Client: The target is a RidA family protein from Bacillus: MQKKFINPETLPPTFGYSHVVEISNAKRTIYISGQVAINTNGQIVGVGDLATQMQQVFENIKSALETLELQFNDVVKLTFFLTDIPQMAIVRDIRDQYIDTKNPPASSAVAN

The starting design is a 70-residue minibinder: MTDEERLQLMLKQARKDIDEFAAIAPIDDPEALFEQVKGELKRQVELAKIFPVLPMVQAVIFAPDPNANQ

In silico complex, binder last:
């Protein structure tokens, strides 16, 4: 399997994501269900605190990866479903604690 | 924007993502995957009525054959 992370000069600068991730000869496609700030006891963590909620979200993703013996540099795409976009700097700060910031996944964010 | 309008934007992105991945990798049942994601997004919208600021993040991994390392 080969991975290429490509940020063409004709595209705008990125903020912690790759514009293009090319994958060749993958054997598995793994989709991790959408993670929210819910812990293993079914409790919502960090009510009203985006940073704490994002930490729990990424800890849940990390736990899923570890079960599969995979790492964050194996993630090729992240999709963020946000209810409040003005705090994207917090989202990016927490994300960058988990992803491979040298070769980050492609990303999309959806909100108003 | 209403919660229903937000849900429709989220569903549009989820459909786009699944269709793009189905075009480049085998997905056994893309419609079943979309229905699962749709359920997740509906649940998030309902939880956000009670718990403001409730982000959801989805991840996709392409991985090698696990037996190639044995």
């Amino acid at each position: 399997m080969q991975k290429k992370f490509i940020n063409p000069e004709t595209l705008p600068p990125t903020f912690g994501y790759s514009h293009v991730v090319e994958i060749s000869n993958a054997k598995r496609t793994i989709y991790i269900s959408g993670q929210v700030a819910i812990n293993t006891n079914g409790q919502i963590v960090g009510v009203g605190d985006l940073a704490t909620q994002m930490q729990q979200v990424f800890e849940n993703i990390k736990s899923a990866l570890e079960t599969l013996e995979l790492q964050f540099n194996d993630v090729v795409k992240l999709t963020f479903f946000l209810t409040d976009i003005p705090q994207m700097a917090i989202v990016r700060d927490i994300r960058d604690q988990y992803i491979d910031t040298k070769n980050p996944p492609a990303s999309s964010a959806v909100a108003n | 924007m209403t919660d229903e309008e937000r849900l429709q934007l989220m569903l549009k992105q989820a459909r786009k993502d699944i269709d793009e991945f189905a075009a480049i990798a085998p997905i056994d049942d893309p419609e079943a995957l979309f229905e699962q994601v749709k359920g997740e997004l509906k649940r998030q919208v309902e939880l956000a009525k009670i718990f403001p600021v409730l982000p959801m993040v989805q991840a996709v991994i392409f991985a090698p054959d696990p037996n190639a390392n044995q």

Where do they meet?

Consultant: All structures and outcomes here are computed, so experiments might show something different. Binder residues 56 to 63 form a strand that hydrogen-bonds through its backbone to target residues K27 to Q35 on one side and V76 to F81 on the other. Two binder helices lie over target Y31, K77 and F81, while the loop before the strand reaches target I44, V47 and L50.

Client: How does the binder mutation V57M fare?

Consultant: It ranks lower than the start, which stays the best design so far. The binder's valine pairs with the backbone of target Q35 and nestles against target V57, I61 and F80. With methionine, no reliable binding pose emerges, suggesting that this space suits a compact side chain.

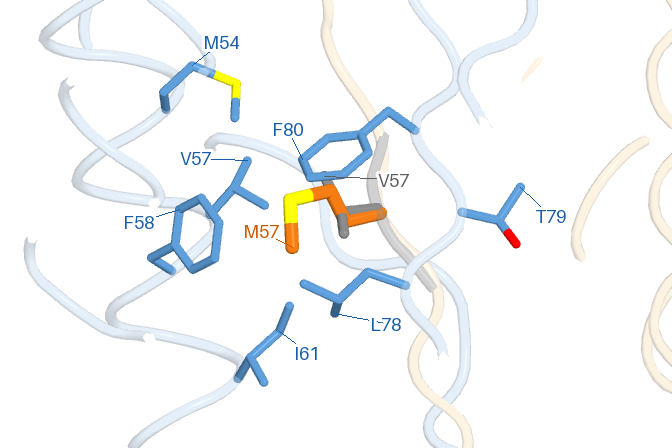
Binder V57M, with the old side chain gray, the new one orange, and target residues including V57, I61 and F80 blue. Here and below, any dashes link polar atoms that lie close in one sampled model; a bond that most other predictions lack is treated as absent in the text.

Client: What about A48L, in the second helix?

Consultant: It ranks far higher and becomes the best design so far. Alanine only grazes target T83, whereas leucine rests against it, probably filling spare room. Elsewhere, binder Q13 gains target T79 and binder L54 gains target V36 and I44, though binder V53 loses target L50.

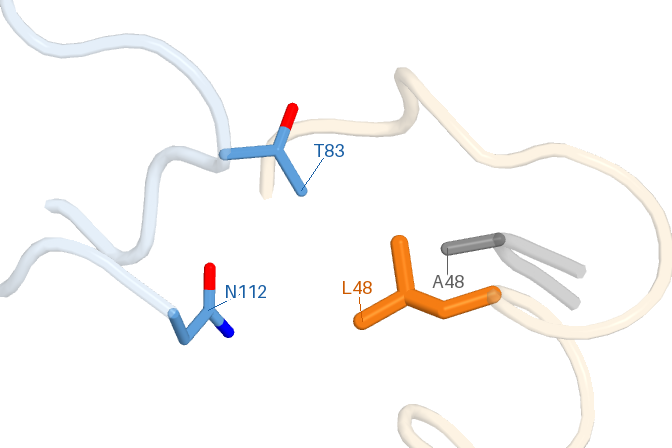
Binder A48L beside target T83 and N112.

Client: And F62P on top of that?

Consultant: This mutant is computed to be highly unfavorable. The strand's phenylalanine touches target I23, A26, T29 and V76, and the proline version cannot be placed with confidence. Losing the aromatic ring may leave that patch poorly covered in this design.

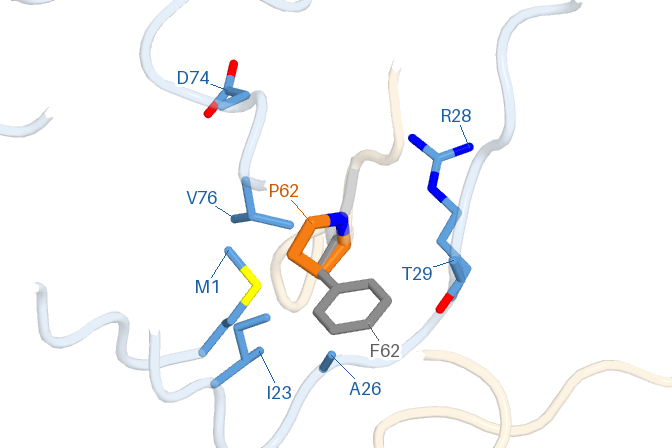
Binder F62P among target I23, A26, T29 and V76.

Client: What does V57E/F62R do?

Consultant: It is predicted to destabilize the complex greatly, leaving the pose uncertain. Both strand positions trade largely nonpolar packing for a charge. Burying glutamate against target I61 and F80 is plausibly costly, but the two effects cannot be separated.

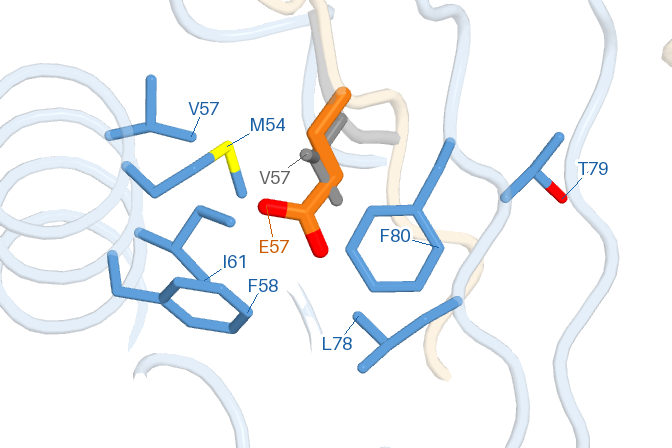
The binder's V57E mutation near target V57, I61 and F80.

Client: How about A59K/F62Q?

Consultant: It underperforms badly in silico, with no dependable pose. Binder A59 pairs with the backbone of target I32 and sits against that residue, where a long, charged lysine may not fit. Glutamine also removes the aromatic ring at 62, so either mutation could be responsible.

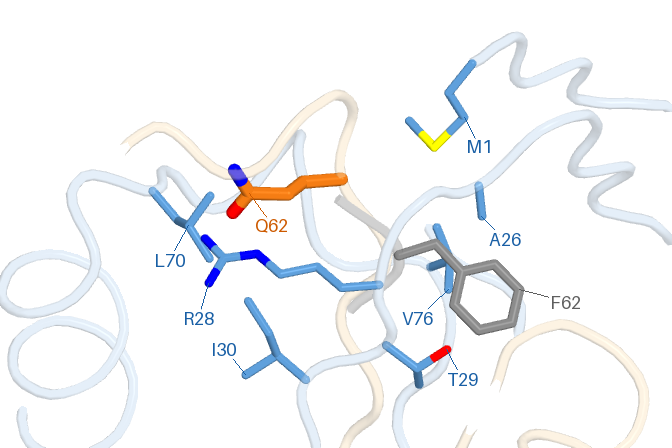
The binder's F62Q mutation near target A26, T29 and V76.

Client: And A25L/Q36T?

Consultant: It ranks far lower. Binder A25, in a loop, only brushes target T29, while Q36 in the second helix hydrogen-bonds to target S33. Leucine might crowd the loop, or threonine fall short of the serine, but there is no trustworthy pose to settle it.

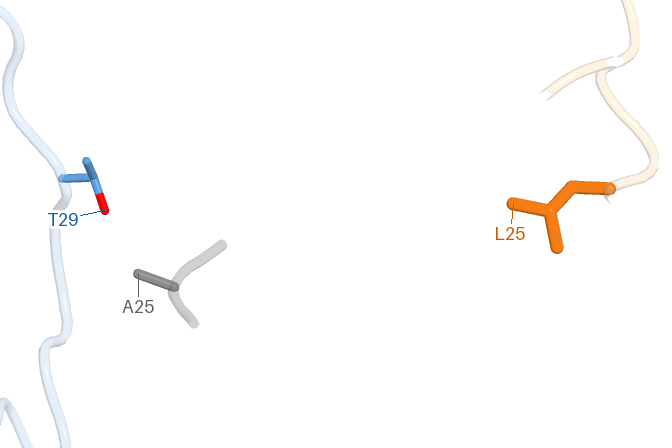
Binder A25L beside target T29, with the mutant laid onto the earlier design's pose.

Client: What happens with L33V?

Consultant: It ranks about level, so the A48L design stays. Either side chain reaches target Y31 from the second helix, which may explain the tolerance. New contacts elsewhere, including binder L9 with target V110, bring no clear advantage.

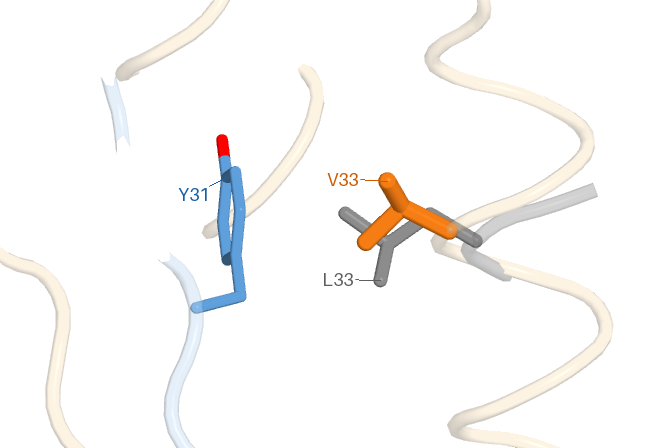
Binder L33V next to target Y31.

Client: And F21M, in the first helix?

Consultant: That is computed to be favorable and is carried forward. Phenylalanine leans on target K77, while methionine lies against target T29 and Y31, perhaps because its flexible chain adapts better. Binder E20 gains a salt bridge to target K77 and binder I24 meets target I23, although binder L54 loses target V36.

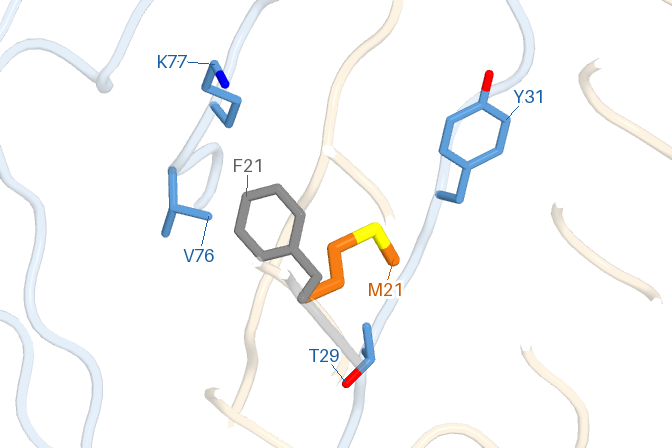
Binder F21M with target T29, Y31, V76 and K77.

Client: What does F62P do with M21 in place?

Consultant: It ranks far below the best design so far. Proline touches target M1 instead of the I23, A26, T29 and V76 patch. Binder I24 and A25 gain contacts, but binder E40 loses its packing with target S33 and its bond to G34, and binder L48 leaves target T83. The disturbance seems to reach the second helix.

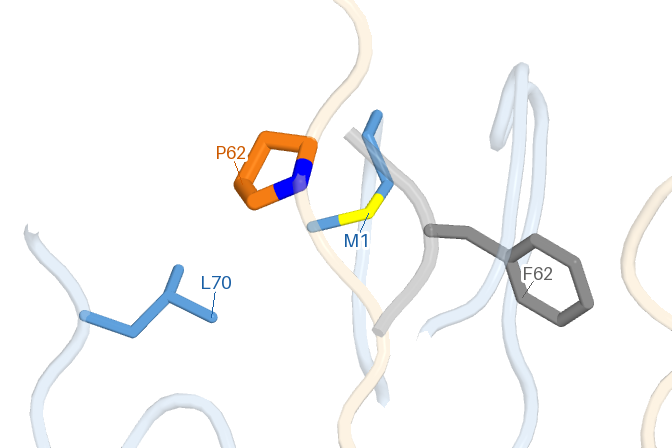
Binder F62P near target M1 and L70, with the old binder laid onto the new pose.

Client: How does A59L compare?

Consultant: It is computed to be strongly unfavorable, and no convincing pose remains. Leucine is nonpolar like the alanine it replaces against target I32, so size is the likely problem, consistent with the earlier lysine mutant.

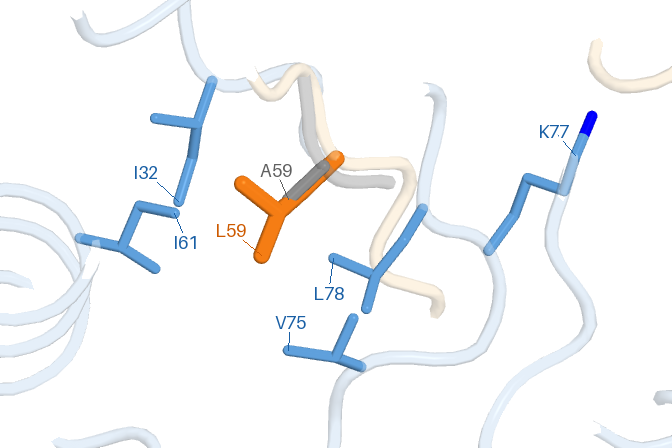
Binder A59L among target I32, I61, V75 and L78.

Client: And V60D?

Consultant: It is predicted to destabilize the complex substantially. Aspartate keeps the backbone bonds to target V76 and K77 but trades packing against V76 for Y31, and binder L41 loses target F81. A carboxylate probably pays heavily for shedding water here.

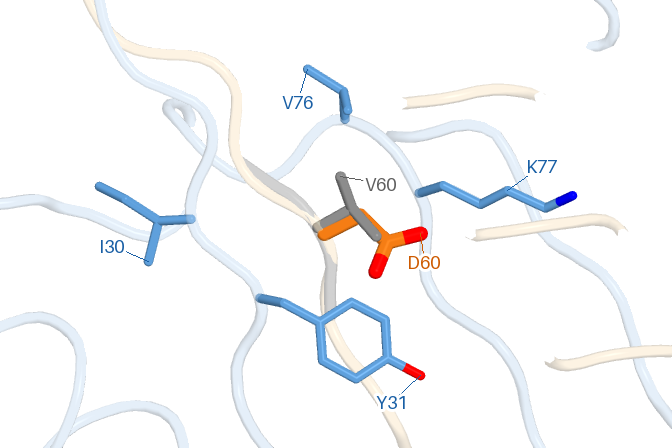
Binder V60D with target Y31, V76 and K77.

Client: What about L48T/V53H?

Consultant: This mutant underperforms by a wide margin in silico. Threonine gives up leucine's contact with target T83. Loop residue 53 swaps a backbone bond to target Q53 for hydrogen bonds to T83, while binder P52 loses its own bond there. The new polar contacts apparently do not compensate, though neither mutation is isolated.

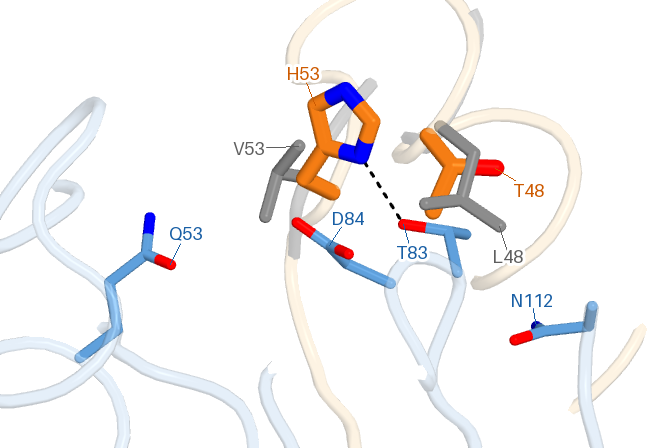
Binder L48T/V53H near target Q53, T83, D84 and N112.

Client: How does Q58P fare?

Consultant: It ranks much lower. In mid-strand, glutamine hydrogen-bonds to target Y31, lies against Y31, G34 and F81, and pairs with the backbone of T79. Proline makes only glancing contacts. It lacks a backbone NH, which likely breaks that pairing.

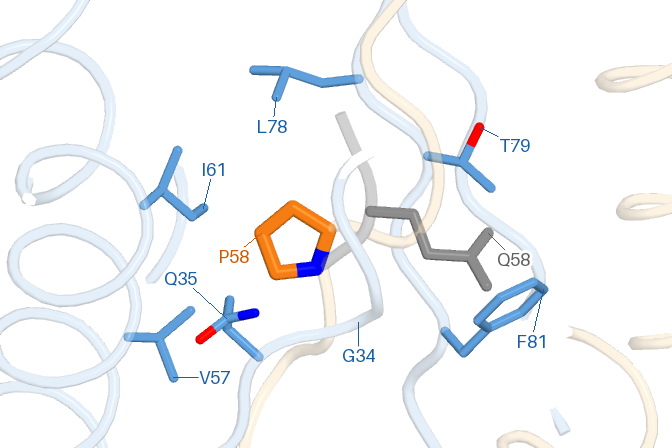
Binder Q58P among target G34, Q35, T79 and F81.

Client: And P55Y/V57H?

Consultant: The pair is computed to be very unfavorable, with no well-defined pose. Binder P55 tucks against target helix residues L50, Q53 and M54, and binder V57 faces target I61 and F80. Larger rings may overcrowd either spot.

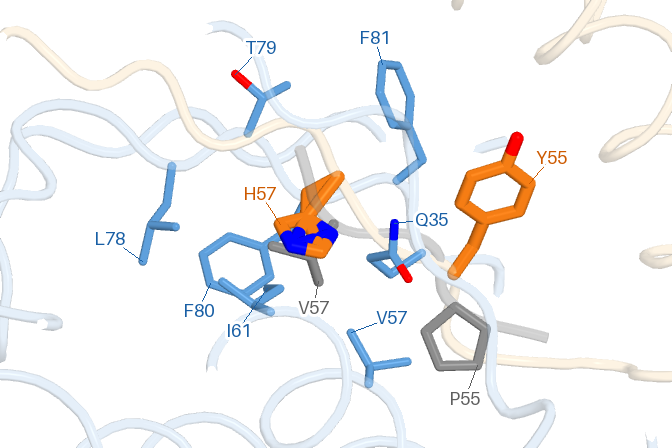
Binder P55Y/V57H with target Q35, V57, I61 and F80.

Client: What comes of E40W/L48F?

Consultant: It ranks far lower, and its placement is unresolved. Tryptophan cannot reproduce glutamate's hydrogen bonds to target S33 and the G34 backbone, and phenylalanine may be too bulky beside target T83. Their shares of the effect are unknown.

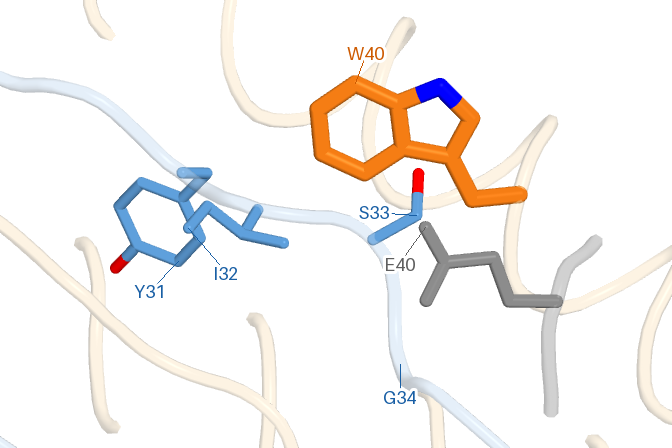
The binder's E40W mutation beside target Y31, S33 and G34.

Client: How about A63G?

Consultant: It outperforms the best design so far in silico and replaces it. Glycine keeps the backbone bonds to target K27 and R28 but loses the packing against R28. Binder P64 and P66 also lose contacts with R28, while binder A25 gains target A26. These contacts do not explain the gain, though flexibility at the strand's end might.

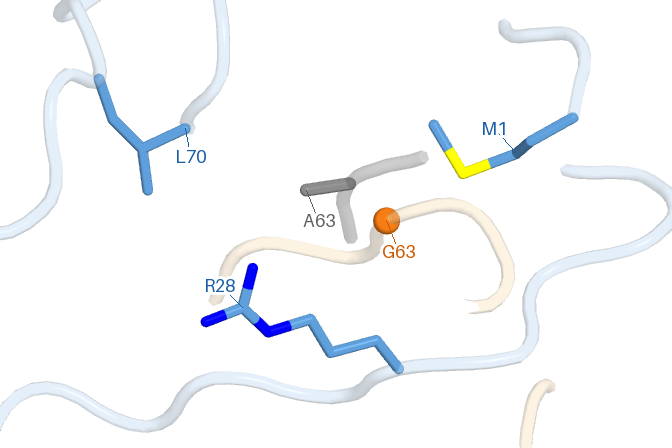
Binder A63G near target M1, R28 and L70.

Client: And V60W/F62P?

Consultant: The pair is predicted to stabilize the complex and is kept. Tryptophan retains the backbone bonds to target V76 and K77 and spreads over T29, Y31 and K77, whereas valine rests on V76. Proline touches target M1, I23 and V76, giving up A26 and T29. Since F62P alone ranks far lower in earlier designs, tryptophan may replace the lost aromatic cover, but no mutant tests V60W alone.

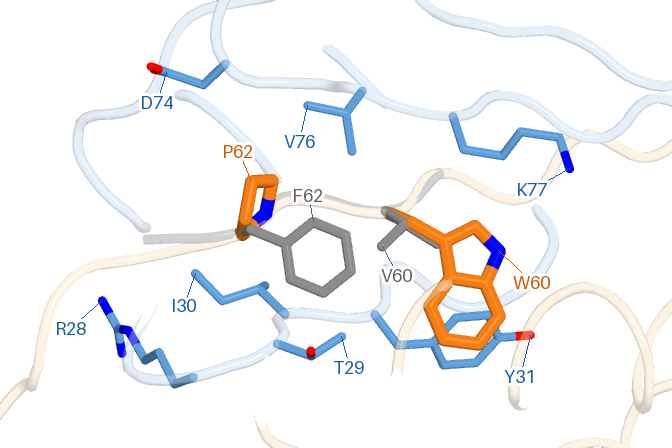
Binder V60W/F62P with target T29, Y31, V76 and K77.

Client: Which design is best overall?

Consultant: The one carrying F21M/A48L/V60W/F62P/A63G, which ranks far higher than the start and has a confidently predicted interface: MTDEERLQLMLKQARKDIDEMAAIAPIDDPEALFEQVKGELKRQVELLKIFPVLPMVQAWIPGPDPNANQ

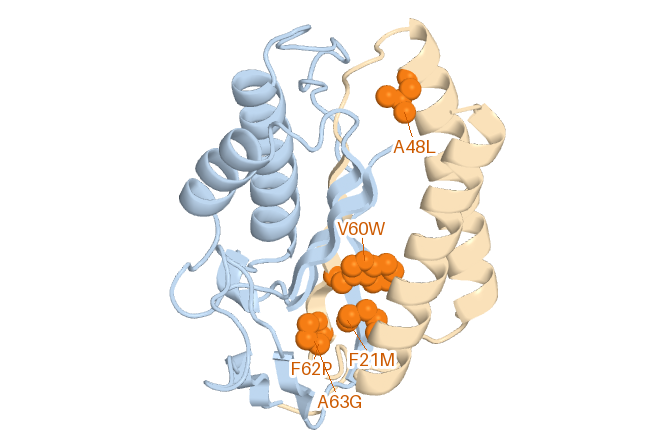
The final complex, with the target pale blue, the binder pale orange, and side chains that differ from the start as orange spheres.

Client: So what does this target want from a binder?

Consultant: The predictions favor a strand paired along both edges. Facing the target's nonpolar interior, the binder does best with compact valine at 57 and small alanine at 59, while glutamine at 58 bonds to target Y31. Near target T29, an aromatic ring seems valuable, supplied by either binder F62 or W60 alongside P62. Glycine suits position 63.

In the binder's helices, the predictions favor methionine at 21 and leucine at 48, although the leucine's contact with target T83 does not persist in the final complex. The best design also keeps acidic D17 and E20 opposite target K77, and E40 bonded to target S33 and G34.

They disfavor larger side chains at binder 57 and 59, aspartate at 60, proline at 58, and removing the ring at 62 without supplying one at 60.